# Reshaping a nanobody against a DUF2622 protein

The target is a DUF2622 domain-containing protein from Morganellaceae: MANYLVRVEIYDASYKEYDELHERMLRLGFYRRITSSDGKNHNLPDGTYFGTSDWEKTTILSRVMNASKPLSKREPAVFVGVLADWAASLYQSN

The starting binder is a 114-residue nanobody: DVQLQESGGGLVQAGGSLRLSCAASGSILSLEAIGWWRQAPGKEREFVARIILGDIIQLADSVKGRFTISIDSAENTLALQMNRLKPEDTAVYYCFAYKRGGYWGQGTQVTVSS

The target site spans helix residues E23, L26 and R27, strand residues including M1, R33, T35, N41, F50 and T52, and loop residues including G29, Y31, S37, D54 and N94. Numbering runs sequentially along each chain, without an antibody scheme.

Every structure and outcome here comes from a model's prediction rather than an experiment. Each round mutates the incumbent, the best nanobody so far, and is judged against it.

Round 1. What does Y98F+Y103Q do to CDR3? Y98 rests against target Y31 and hydrogen-bonds to the target backbone at R33, while Y103 has no steady partner. Result: predicted affinity is far lower. The model cannot place the variant reliably. Losing either the hydroxyl at 98 or the ring at 103 could be responsible.

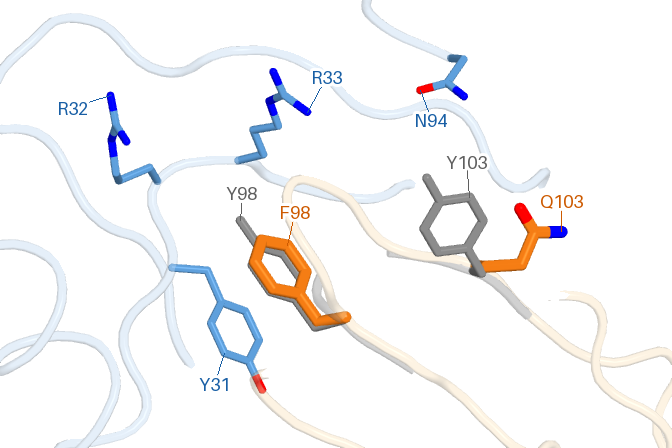
Y98F+Y103Q laid onto the incumbent's pose near target Y31, R33 and N94, with old side chains gray, new ones orange and target residues blue. Only one of the repeated predictions is pictured each time, with dashes for its possible hydrogen bonds; a bond that most other predictions lack is treated as absent in the text.

Round 2. How does R50Y+G102F+Y103F fare? In CDR2, R50 hydrogen-bonds to target Y31 and the T52 backbone. The backbone of CDR3's G102 bonds to target T35 and N41, and Y103 has no lasting contact. Result: the variant comes out far behind in the prediction. No dependable pose emerges, and the three mutations cannot be separated.

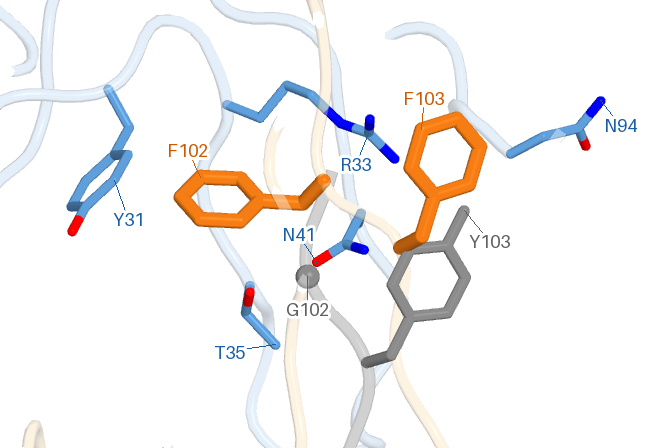
G102F+Y103F near target R33, T35 and N41.

Round 3. What about Y98V alone? This swaps the tyrosine beside target Y31 and R33 for a small, branched side chain. Result: binding is much less likely, by the model. The pose becomes uncertain, perhaps because valine is too short to cover Y31.

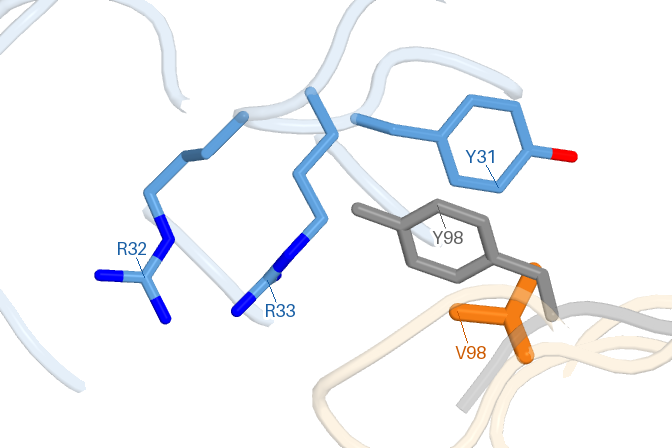
Y98V beside target Y31, R32 and R33.

Round 4. How does G102N play out? It adds a polar side chain where glycine's backbone meets target T35 and N41. Result: predicted affinity decreases sharply. With no reliable pose, the contacts offer no explanation.

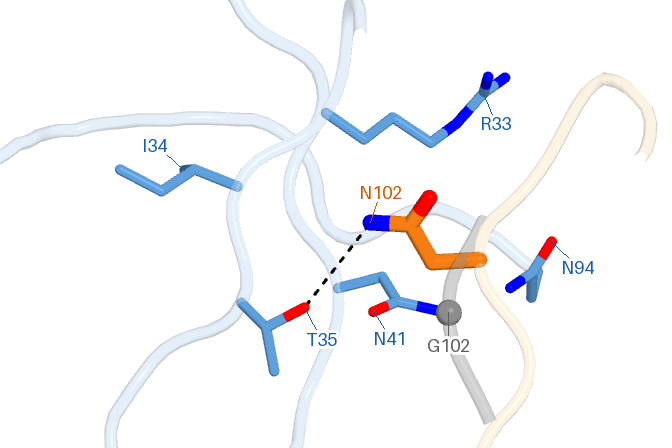
G102N near target R33, T35 and N41.

Round 5. And G102P, at the same contact with target T35 and N41? Result: it too falls far behind in the prediction, without a settled pose. Proline stiffens the backbone and lacks an amide hydrogen, which plausibly disrupts hydrogen bonding here.

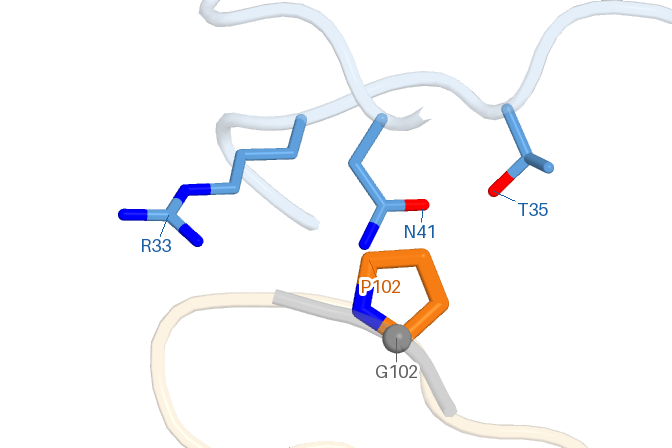
G102P beside target R33, T35 and N41.

Round 6. What follows from A33W+I52V+L53I? CDR1's A33 touches target Y31. In CDR2, I52 meets target L26, and L53 meets both L26 and R27. Result: predicted affinity is much lower. The model finds no convincing arrangement. Tryptophan may crowd Y31, or the CDR2 changes may loosen the fit against the helix.

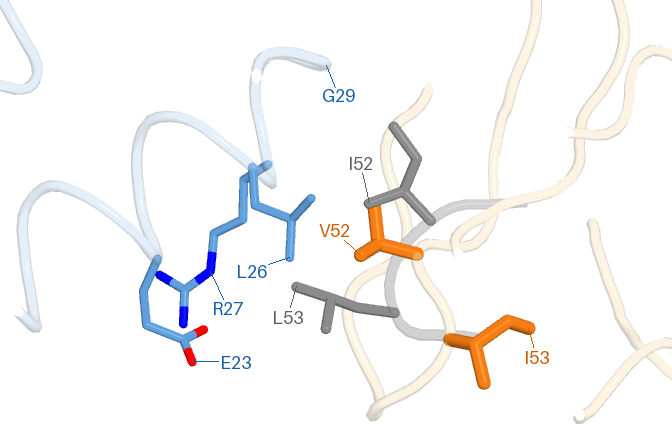
I52V+L53I facing target E23, L26 and R27.

Round 7. What does R50M do? It puts an uncharged chain in place of the arginine bonded to target Y31 and T52. Result: the nanobody is far less likely to bind, by the model. Its placement is unresolved, suggesting that arginine's charge or hydrogen bonds help anchor this design.

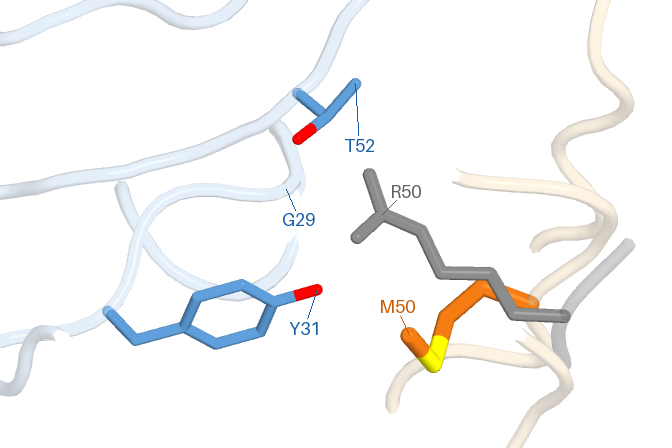
R50M near target G29, Y31 and T52.

Round 8. How does L53F+G101L compare? L53 lies against target L26 and R27, while CDR3's G101 only grazes target R33, T35 and N41. Result: predicted affinity increases, and this becomes the incumbent. F53 keeps both helix contacts and adds target E23, while L101 settles against target R33 and N41. The binder's R50, Y98 and G102 each lose a hydrogen bond. Extra nonpolar contact probably outweighs those losses, though neither mutation can claim sole credit.

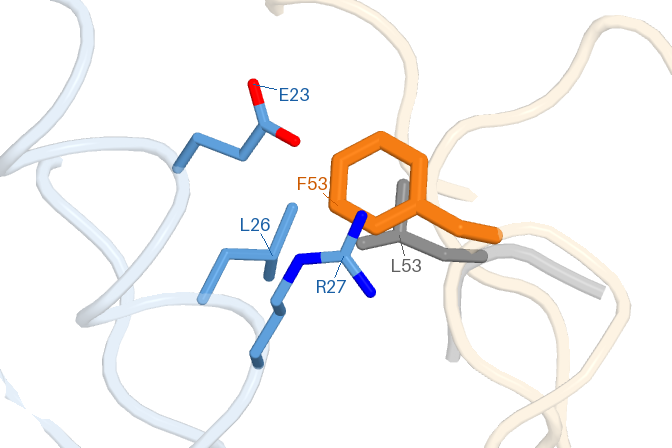
L53F against target E23, L26 and R27.

Round 9. What happens with G102L, next door to L101? G102 currently bonds through its backbone to target N41. Result: the variant finishes well behind in the prediction. L102 keeps that bond and touches target Y31, but the binder's R50 and F96 lose their contacts with Y31, and its R45 leaves target S37. Adjacent leucines may compete for space and shift the interface.

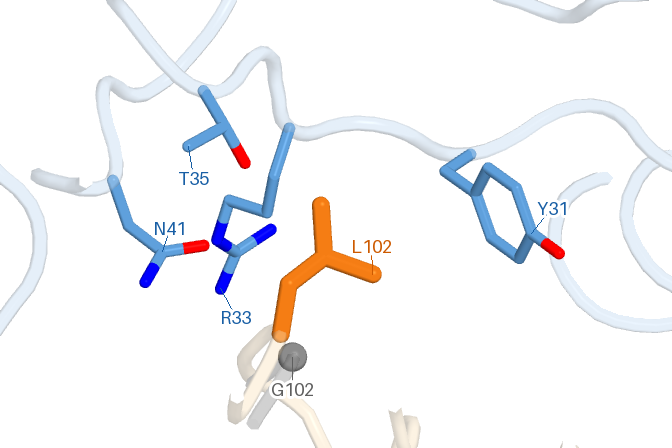
G102L among target Y31, R33, T35 and N41.

Round 10. Where does I52Q+Q58L+L101G lead? I52 contacts target L26 and R27, CDR2's Q58 brushes the region around target G29, and L101 leans on target R33 and N41. Result: predicted affinity drops steeply, and no clear pose forms. A polar residue facing L26 is one suspect, and the loss of leucine beside R33 is another.

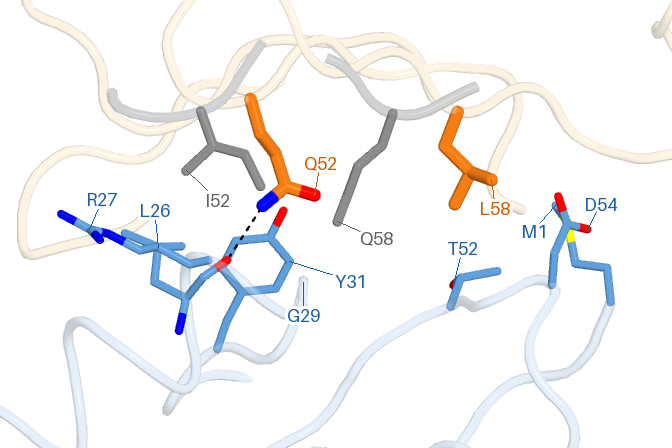
I52Q+Q58L with target M1, L26, R27 and D54.

Round 11. What about I56R+G102L? CDR2's I56 sits against target R27, and G102 bonds to target N41. Result: binding is much less likely, by the model, and the pose is uncertain. R56 could repel R27, but G102L already carries a large penalty by itself in this incumbent.

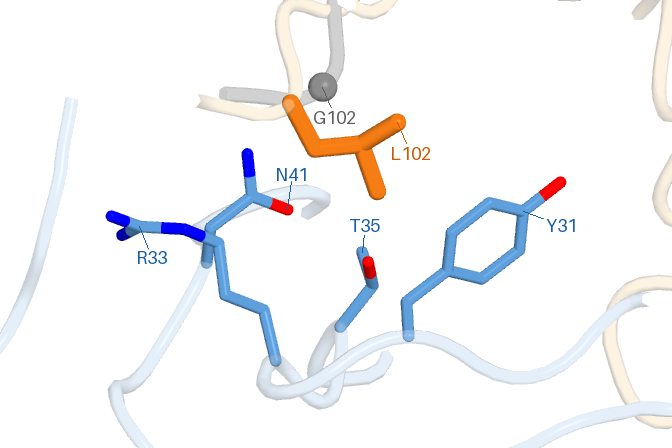
G102L near target Y31, R33 and N41.

Round 12. How does F53W+L101Y+Y103M fare? F53 covers target E23, L26 and R27, L101 meets target R33 and N41, and Y103 just reaches target T35. Result: predicted affinity is far lower. The model cannot settle on a complex. The larger rings may not fit, though no single cause stands out.

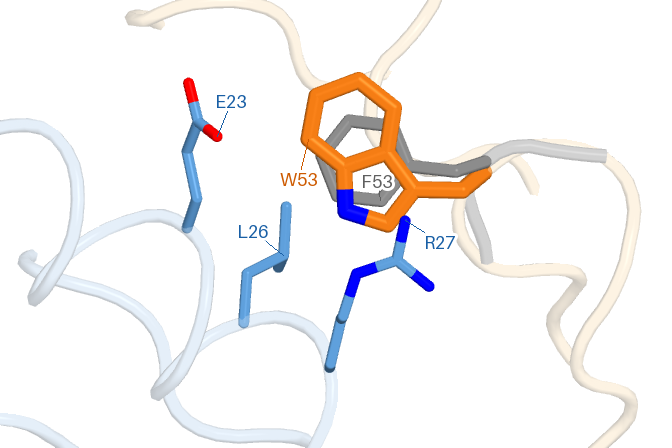
F53W beside target E23, L26 and R27.

Round 13. What comes of R50G+L101F+G102P? R50 touches target G29 and bonds to Y31, while L101 and G102 hold the target's R33 and N41 patch. Result: this one lands far behind in the prediction, with no trustworthy pose. That is consistent with the earlier separate tests of replacing R50 and of proline at 102.

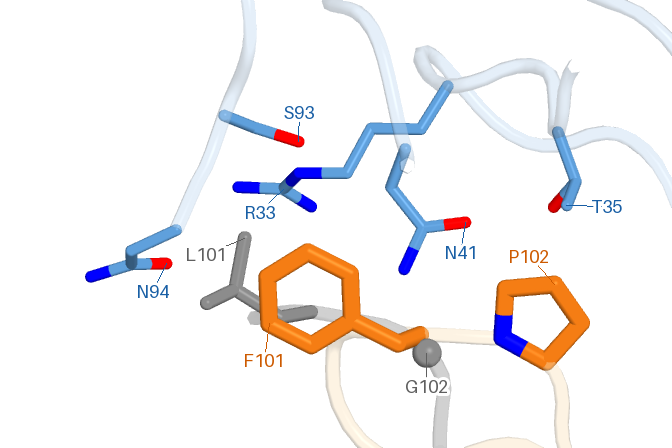
L101F+G102P near target R33, T35 and N41.

Round 14. What does R50Q+I52F+I56E do to CDR2? R50 engages target G29 and Y31, I52 meets target L26 and R27, and I56 also meets R27. Result: predicted affinity decreases heavily. Glutamate could in principle pair with R27, but no reliable pose shows it doing so. Any of the three mutations may be responsible.

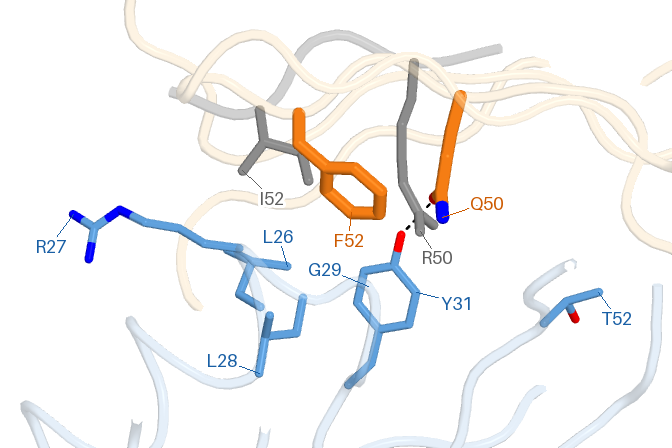
R50Q+I52F near target L26, R27, G29 and Y31.

Round 15. How does R100K+L101G+G102L compare? CDR3's R100 bonds through its backbone to target R33, sits near that residue's like charge, and bonds to the target's N94 backbone. L101 rests on target R33 and N41, and G102 bonds to N41. Result: the variant comes out ahead in the prediction and takes over as incumbent. K100 keeps the R33 bond without the close charge pairing, and G101 has little contact. L102 now lies against R33 and N41 while retaining the N41 backbone bond. In the framework, W37 gains target F50 and K64 forms a salt bridge with target D54, although R50 and F96 lose target Y31. The contrast with round 9 suggests that L102 needs a small neighbor, but lysine may also contribute.

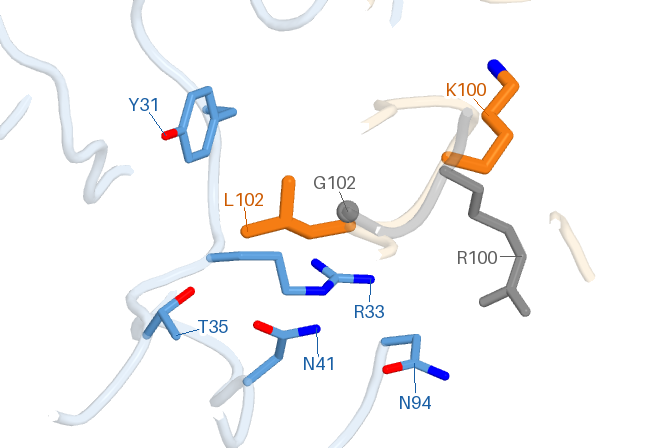
R100K+G102L near target R33, N41 and N94.

Round 16. What does Q58L do by itself? Q58 makes only glancing contact with target L28 and G29. Result: predicted affinity is higher, so the mutation stays. L58 nestles against target M1 and D54, while the binder's R50 loses target G29 and T52, and its I52 loses target R27. Leucine's nonpolar surface likely suits the methionine. Evidently, the loss in round 10 does not make Q58L harmful in every setting.

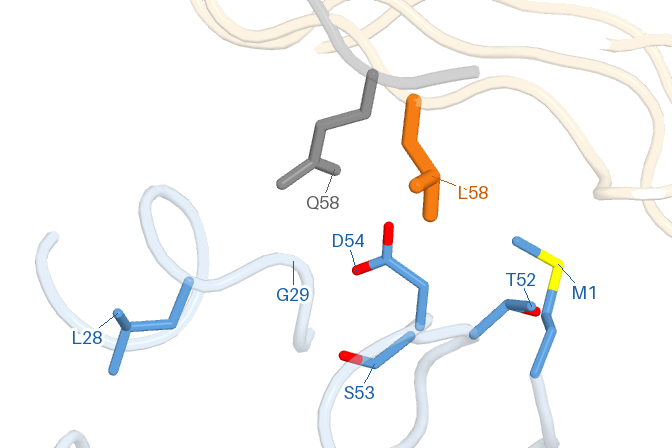
Q58L with target M1, G29, T52 and D54.

Round 17. What about G101A+L102V? G101 skims target R33 and N94, while L102 contacts target R33 and N41 and bonds to the latter. Result: the design is much less likely to bind, by the model. Both positions keep their contacts, but the binder's Y103 leaves target N94 and its W104 loses a hydrogen bond to target T35. An extra methyl at 101 or branching near the backbone at 102 may displace the end of the loop.

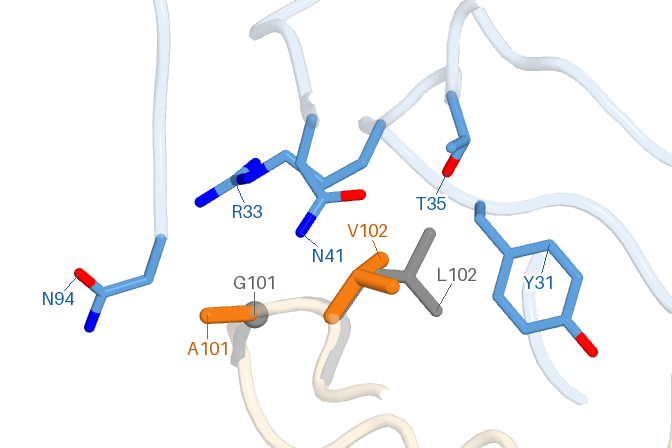
G101A+L102V near target R33, T35, N41 and N94.

Round 18. How does A33K play out? The binder's A33 now makes only faint contact with target L26. Result: predicted affinity falls a long way, and the pose is unresolved. A long, charged side chain probably fits poorly beside target L26 and Y31.

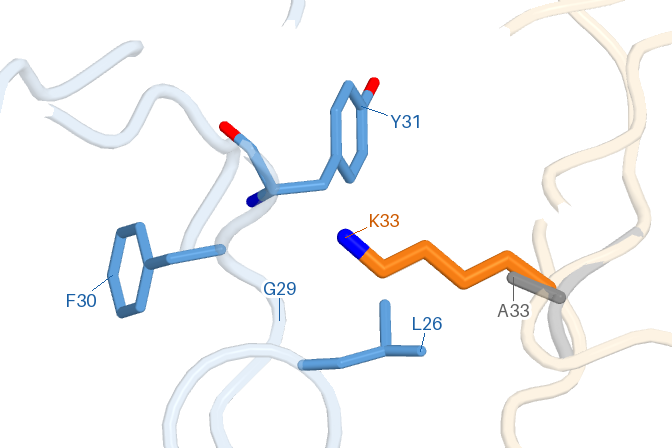
A33K laid onto the incumbent's pose near target L26, G29 and Y31.

Round 19. What does L58I change? It substitutes an isomer for the leucine touching target M1 and D54. Result: the variant comes out far behind in the prediction. I58 has no persistent target contact, and the binder's D61 ends up near the like charge of target D54. Leucine's shape, with its branch farther from the backbone, seems to matter as well as its hydrophobicity.

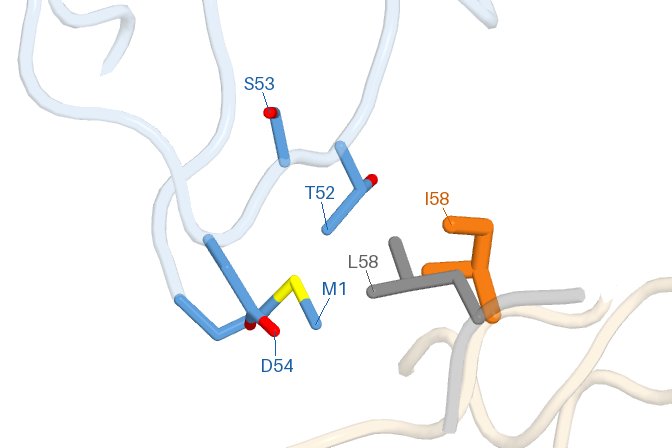
L58I near target M1, T52 and D54.

The best design is the round 16 nanobody, carrying L53F+Q58L+R100K+G102L, with position 101 back to glycine. It comes out far ahead of the start in the prediction, with a confidently modelled interface.

Its sequence is: DVQLQESGGGLVQAGGSLRLSCAASGSILSLEAIGWWRQAPGKEREFVARIIFGDIILLADSVKGRFTISIDSAENTLALQMNRLKPEDTAVYYCFAYKKGLYWGQGTQVTVSS

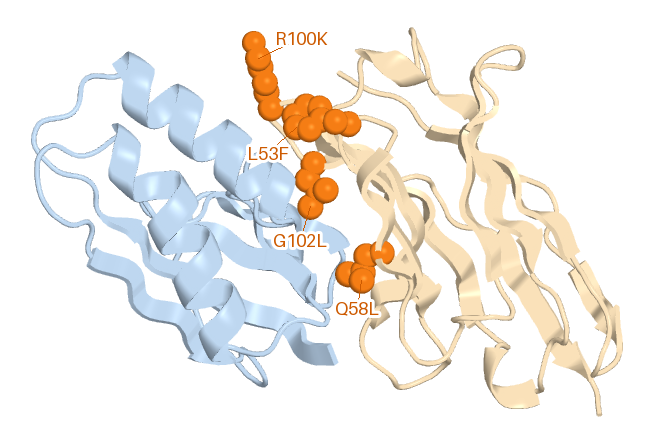
The final complex, with the target pale blue, the binder pale orange and side chains that differ from the start as orange spheres.

So what does this target want? At its helix, the predictions favor hydrophobic cover: the binder's F53 across target E23, L26 and R27, flanked by I52 and I56, with Y98 spanning target L26 and Y31. Near target M1 and D54, they favor leucine at 58, supported by framework F47 against M1 and K64's positive charge opposite D54.

Along target R33, T35 and N41, the favored CDR3 combines K100, G101 and L102, supplying backbone hydrogen bonds and one leucine, with framework W104 bonding to T35 and N41. The predictions also favor a small residue at binder position 33 and keeping R50, even though that arginine's direct contacts fade by the end.

They disfavor valine at 98, methionine at 50, lysine at 33, isoleucine at 58, asparagine or proline at 102, and leucines at both 101 and 102.